Our target was an acyl carrier protein from Actinomycetes, with this sequence: MASIPQLGALEIAPLARDAWTEVLGHDRFTDQDFFFSVGGNSLAAIRLMRLLGGQLGVRLPVRMLFEQQSVELLAETAAAHLRELAVEDGAEPSQVQEEQAR

The binder was an antibody Fv, which started out as: VH: QVQLVQSGAEVKKPGASVKVSCRASGYTITKYETSWVRQAPGQGLEWMGWIDAKYGVSDYSQKLQGRVTMTTDTSTNTVYMELRTLQSDDTAVYYCARLLDAVEISRNPPLMDVWGQGTTVTVSS VL: DVVMTQSPLSLPVTLGQPASISCRSSQSLDSIYGQLALNWFQQGPGQSPRRLIYKGSNRASGVPDRFSGSGSGTDFTLKISRVEAEDVGVYYCMQGVSLTLTFGGGTKVEIK

Numbering runs sequentially along each chain. Binder residues carry VH or VL, and all others are the target's. Every structure and outcome here was predicted by a model, and none was tested in the laboratory.

The site centred on a target loop running from G57 to P61, which met both CDR3s. On one side, CDR-H1 and CDR-H2 faced a helical surface bearing I46, R50, V62, R63, F66 and E67. On the other, CDR-H3, CDR-L1 and CDR-L2 gathered around the helix from A80 to A86 and the tail beyond it. Each variant was built on, and compared with, the best design so far, which I'll call the parent.

We begin with VL S31G, in CDR-L1, after which the binder showed rough parity with the parent in predicted affinity. The serine had only grazed G57, and the glycine made no lasting contact, so there was apparently little to lose. The starting design remained the parent.

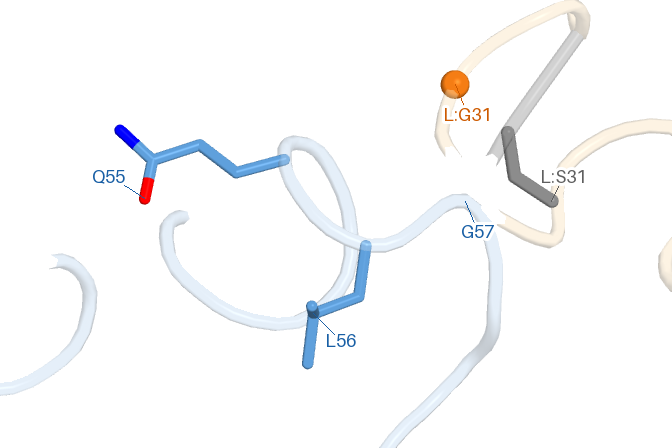
VL S31G, with the old residue in gray, the new one in orange, and target Q55, L56 and G57 in blue. Throughout, dashed lines are the polar contacts of just the one model drawn; the description keeps to bonds found in a majority of the models.

For the VH A102N variant, binding was expected to be weaker than the parent's. This CDR-H3 alanine had rested against R63. The asparagine merely brushed R59 and P61, and the antibody sat differently on the target. A larger, polar side chain may have been a poor fit where a methyl group had sufficed.

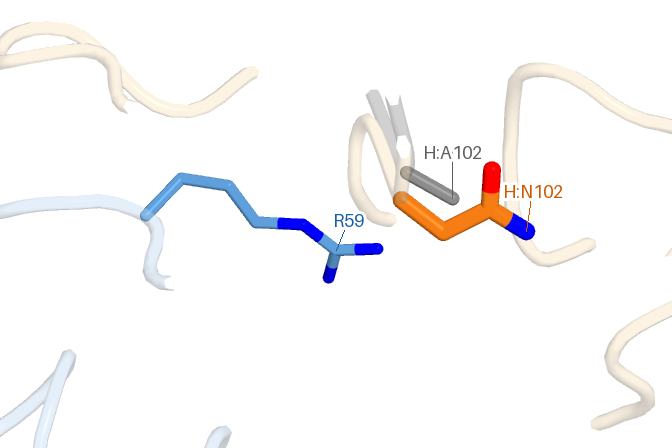
VH A102N near target R59, with the old binder laid onto the new pose.

The VH V57T variant showed greatly reduced binding in the model. In CDR-H2, the valine had leaned on the hydrophobic pair I46 and F66. Threonine, nearly the same shape, still touched both, but the pose shifted and VL Y33 lost its contact with I4. Putting a hydroxyl against that nonpolar patch was probably costly.

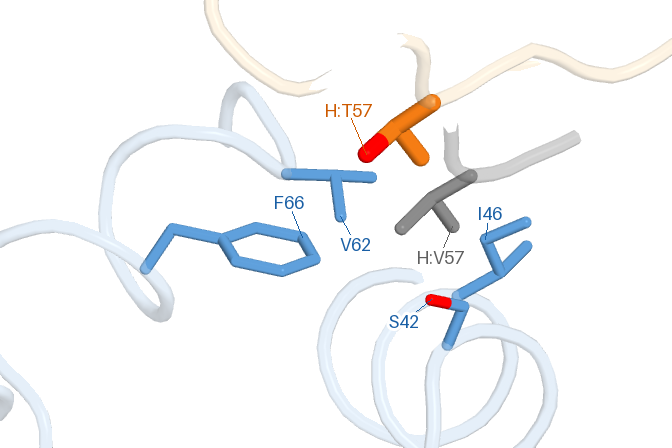
VH V57T among target S42, I46, V62 and F66.

The VH E33V variant's predicted grip on the target was far looser than before. This CDR-H1 glutamate had hydrogen-bonded to the backbone of V62, which a valine side chain cannot do. That bond may have helped locate the antibody, although the variant could not be placed reliably enough to read its contacts.

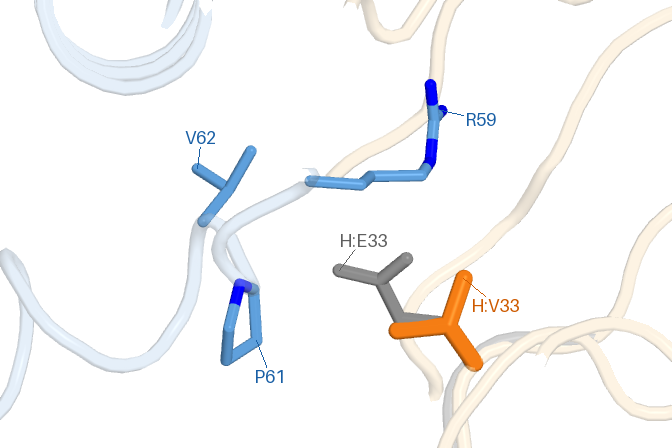
VH E33V laid onto the earlier design's pose, beside target R59, P61 and V62.

As far as modelled binding went, VH K54A was detrimental. The CDR-H2 lysine had lain along R63 and formed a salt bridge with E67, whereas alanine scarcely reached R63. The pose moved, separating VH L100 from P61, VH A102 from R63 and VL Y33 from I4. The lysine's length and charge both plausibly mattered.

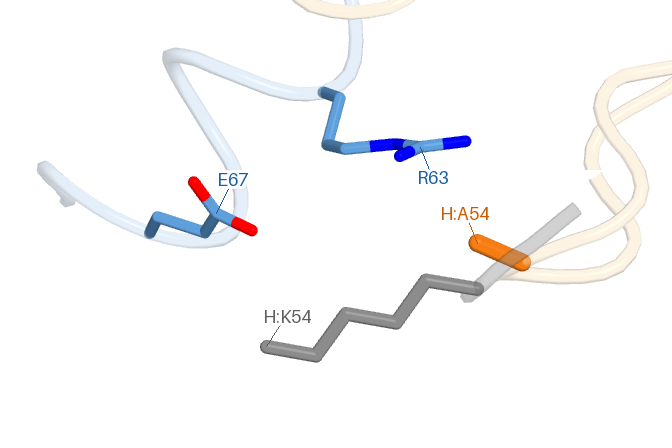
VH K54A with target R63 and E67.

After VH D52F, also in CDR-H2, the binder showed a large loss in predicted affinity. The aspartate had sat against R63 in a salt bridge; the phenylalanine settled on V62 instead. As the antibody shifted, VH T30 and VH K54 also let go of R63. VH W50 moved from V62 to I46 and R50, and VH E33 paired with R50, but these new contacts apparently could not replace the network around R63.

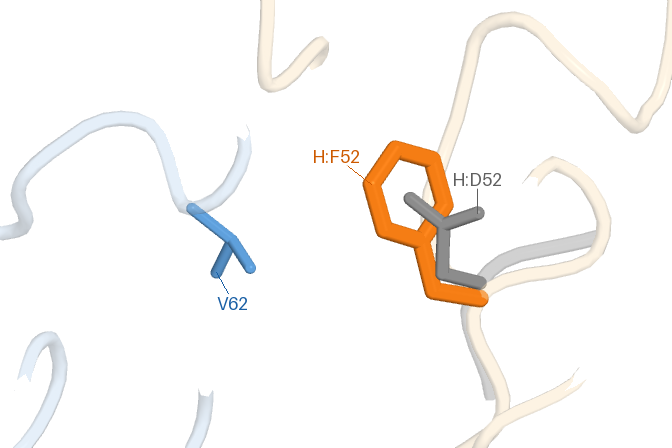
VH D52F near target V62, with the old binder laid onto the new pose.

For VH I105L, in CDR-H3, expected binding was about on par with the parent's. Isoleucine had touched A80, H81 and E84, while leucine, in a shifted pose, touched L60, H81 and L82. One aliphatic side chain seemed to serve as well as the other, and the parent kept its isoleucine.

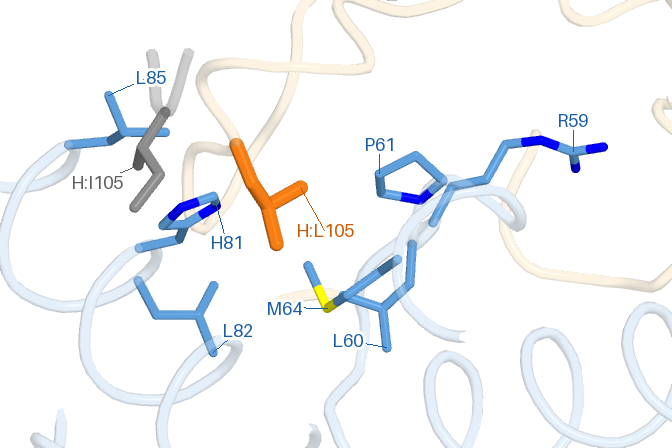
VH I105L near target L60, H81 and L82, with the old binder laid onto the new pose.

The VH D59R variant showed sharply reduced binding in the prediction. This CDR-H2 aspartate had contacted I46 and formed a salt bridge with R50. Arginine would bring a long, positive side chain up to another positive charge. Repulsion or crowding was a reasonable guess, but no trustworthy pose emerged to check it against.

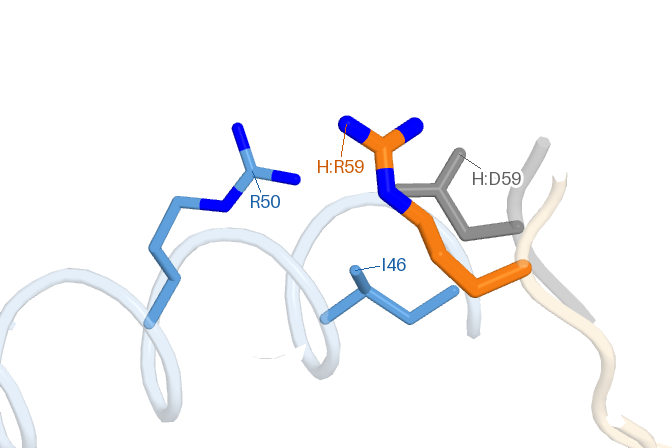
VH D59R with target I46 and R50.

With VH V57M, the computed grip was looser than the parent's. Methionine failed to hold the valine's contacts with I46 and F66 and found no stable replacement. Together with the threonine result, this suggested that the patch preferred a side chain both compact and nonpolar.

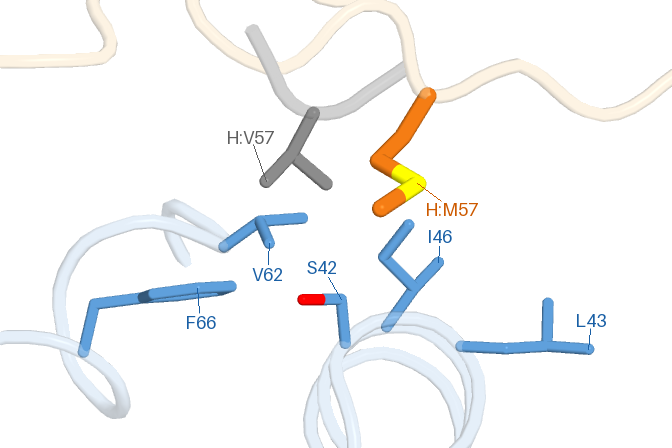
VH V57M near target I46, V62 and F66.

For predicted binding, VH D59W was highly detrimental. Tryptophan removed the charge that had paired with R50 and added a bulky ring beside I46, and the model found no convincing placement. Both replacements tried here were larger than aspartate and neither was acidic, so size and charge could not be disentangled.

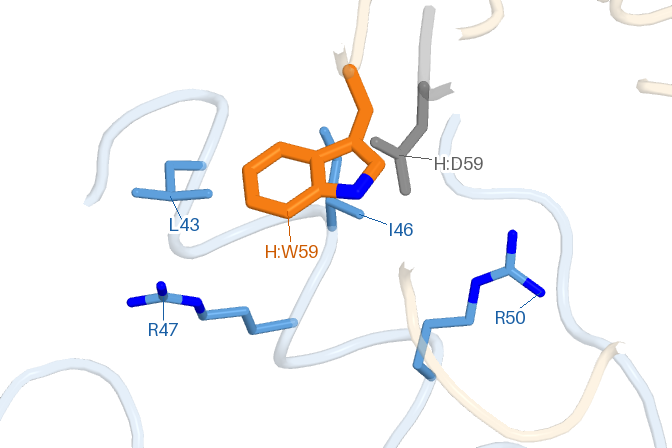
VH D59W among target L43, I46, R47 and R50.

After VL L99G, in CDR-L3, the binder showed a gain in predicted affinity. The leucine had pressed against R50 and R59 while its backbone hydrogen-bonded to R59. Glycine gave up the packing and kept the bond. The contacts alone did not explain the gain; perhaps a greasy side chain sat awkwardly between two arginines, or glycine let the loop relax. This variant became the parent.

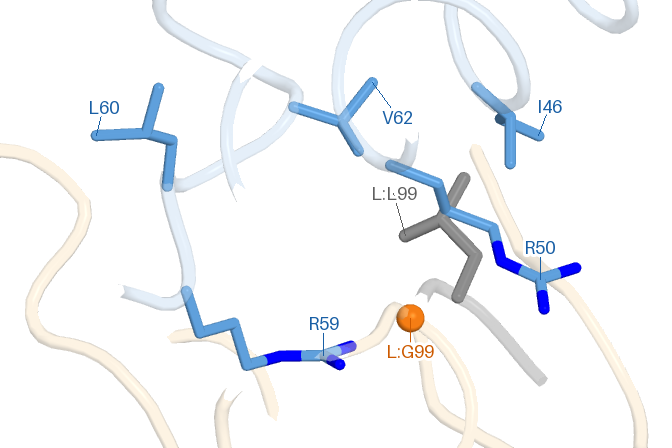
VL L99G near target I46, R50 and R59.

For VL G96P, in the same loop, binding was expected to be stronger than the new parent's. Glycine had made a backbone-to-backbone hydrogen bond with R59. Proline also bonded to R59 through its backbone, and added packing against it. Next door, VL V97 gained contact with V58, while VH E33 lost a salt bridge with R59. The ring may have both supplied surface and stiffened the loop in a useful shape. The parent now carried VL G96P/L99G.

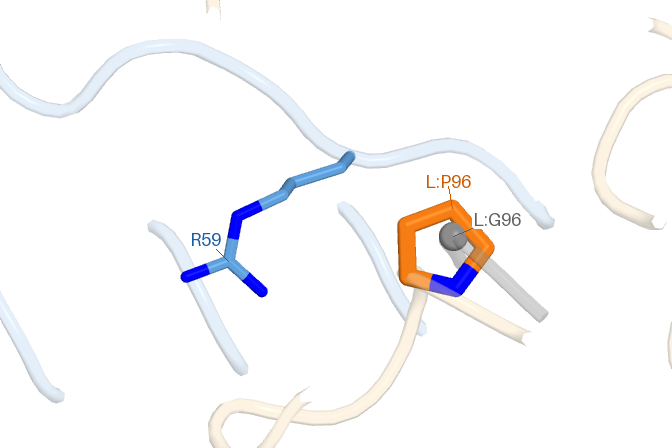
VL G96P beside target R59.

The VL S98G variant showed essentially unchanged binding in the model. Serine and glycine both hydrogen-bonded to R59 through the CDR-L3 backbone, which suggested that the side chain contributed little. The change was not carried forward.

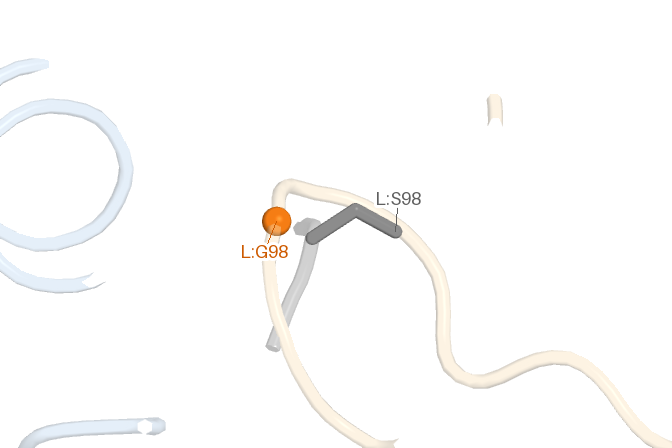
VL S98G, with no target residue close enough to be drawn.

With VL G99L, which restored the original leucine, the predicted grip was looser than before. In this parent the glycine only skimmed R50 and R59. Leucine lodged against R47 and R50, while over in CDR-H3, VH R107 lost its salt bridge with E84 and its packing against E84 and V87. Glycine was thus favored with or without the proline, possibly because bulk here disturbed the fit elsewhere.

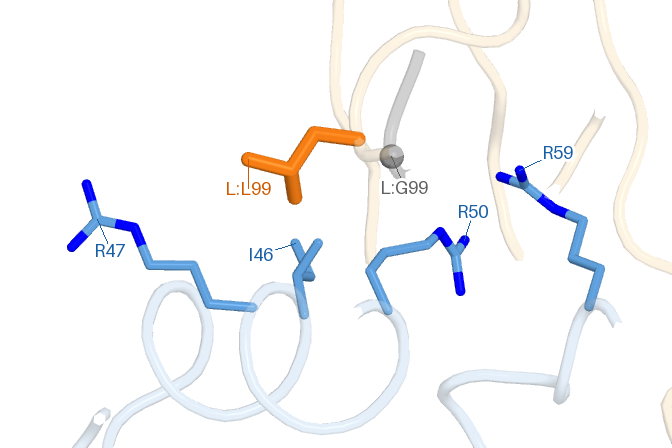
VL G99L among target I46, R47, R50 and R59.

As far as computed binding went, VH P110N was about neutral. Neither proline nor asparagine kept up any contact with the target from this CDR-H3 position, and the loop apparently managed without the ring's rigidity. The parent stayed as it was.

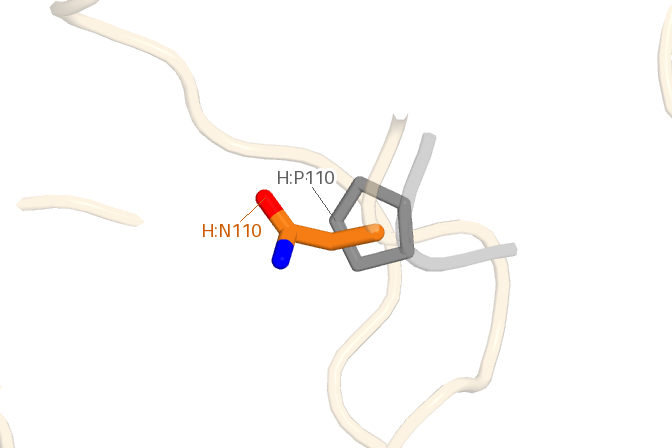
VH P110N, with no target residue near enough to appear.

After VL Y33D, the binder showed a large loss in predicted affinity. In the parent, this CDR-L1 tyrosine hydrogen-bonded to the backbone of P5 and L7 and nestled among P5, Q6, L7, L82 and A86, bridging the target's N-terminal stretch and the helix. Aspartate held none of these contacts. The pose shifted, and VH R107 came away from E84 and V87. A short, charged side chain presumably could neither span that gap nor suit its largely nonpolar lining.

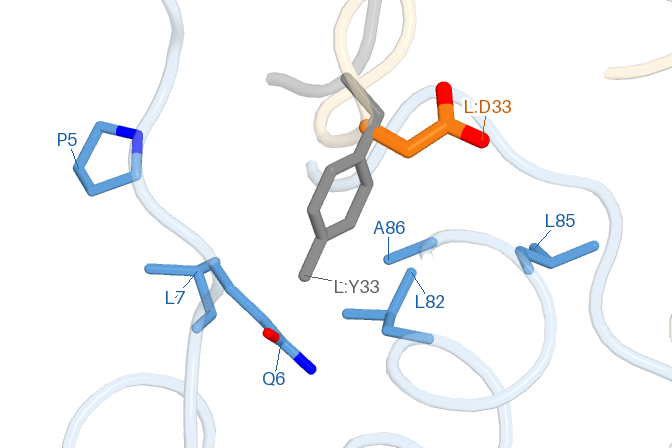
VL Y33D among target P5, Q6, L7, L82, L85 and A86.

The best design overall was therefore VL G96P/L99G, predicted to bind far better than the start, with a confidently modelled interface. Its sequence was: VH: QVQLVQSGAEVKKPGASVKVSCRASGYTITKYETSWVRQAPGQGLEWMGWIDAKYGVSDYSQKLQGRVTMTTDTSTNTVYMELRTLQSDDTAVYYCARLLDAVEISRNPPLMDVWGQGTTVTVSS VL: DVVMTQSPLSLPVTLGQPASISCRSSQSLDSIYGQLALNWFQQGPGQSPRRLIYKGSNRASGVPDRFSGSGSGTDFTLKISRVEAEDVGVYYCMQPVSGTLTFGGGTKVEIK

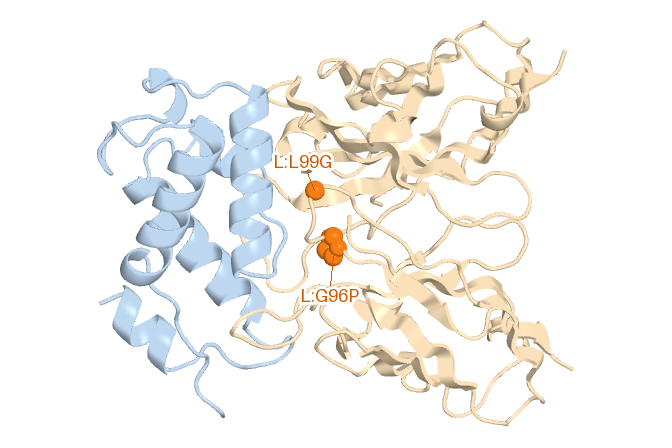
The whole final complex, with the target in pale blue, the binder in pale orange and the changes VL G96P/L99G marked by orange spheres.

So what did this target want from a binder? Around R63 and E67, the predictions favored complementary charges: an acid at VH D52 and a long, basic side chain at VH K54. Nearby they favored a hydrogen-bond acceptor at VH E33 for the V62 backbone, a compact hydrophobe at VH V57 for I46 and F66, and a small acid at VH D59, although its salt bridge with R50 was absent from the final model. Across the site, they favored the aromatic VL Y33 between the N-terminal stretch and the helix.

In the middle, where the gains arose, they favored a CDR-L3 that met R59 largely through its backbone, with proline at VL 96 and glycine at VL 99. VL S31, VL S98, VH I105 and VH P110 each tolerated the one change tried. The things to avoid, by these predictions, were extra bulk at VL 99, VH 59 or VH 102, a polar or longer side chain at VH 57, and stripping away the heavy chain's charged contacts or the ring of VL Y33.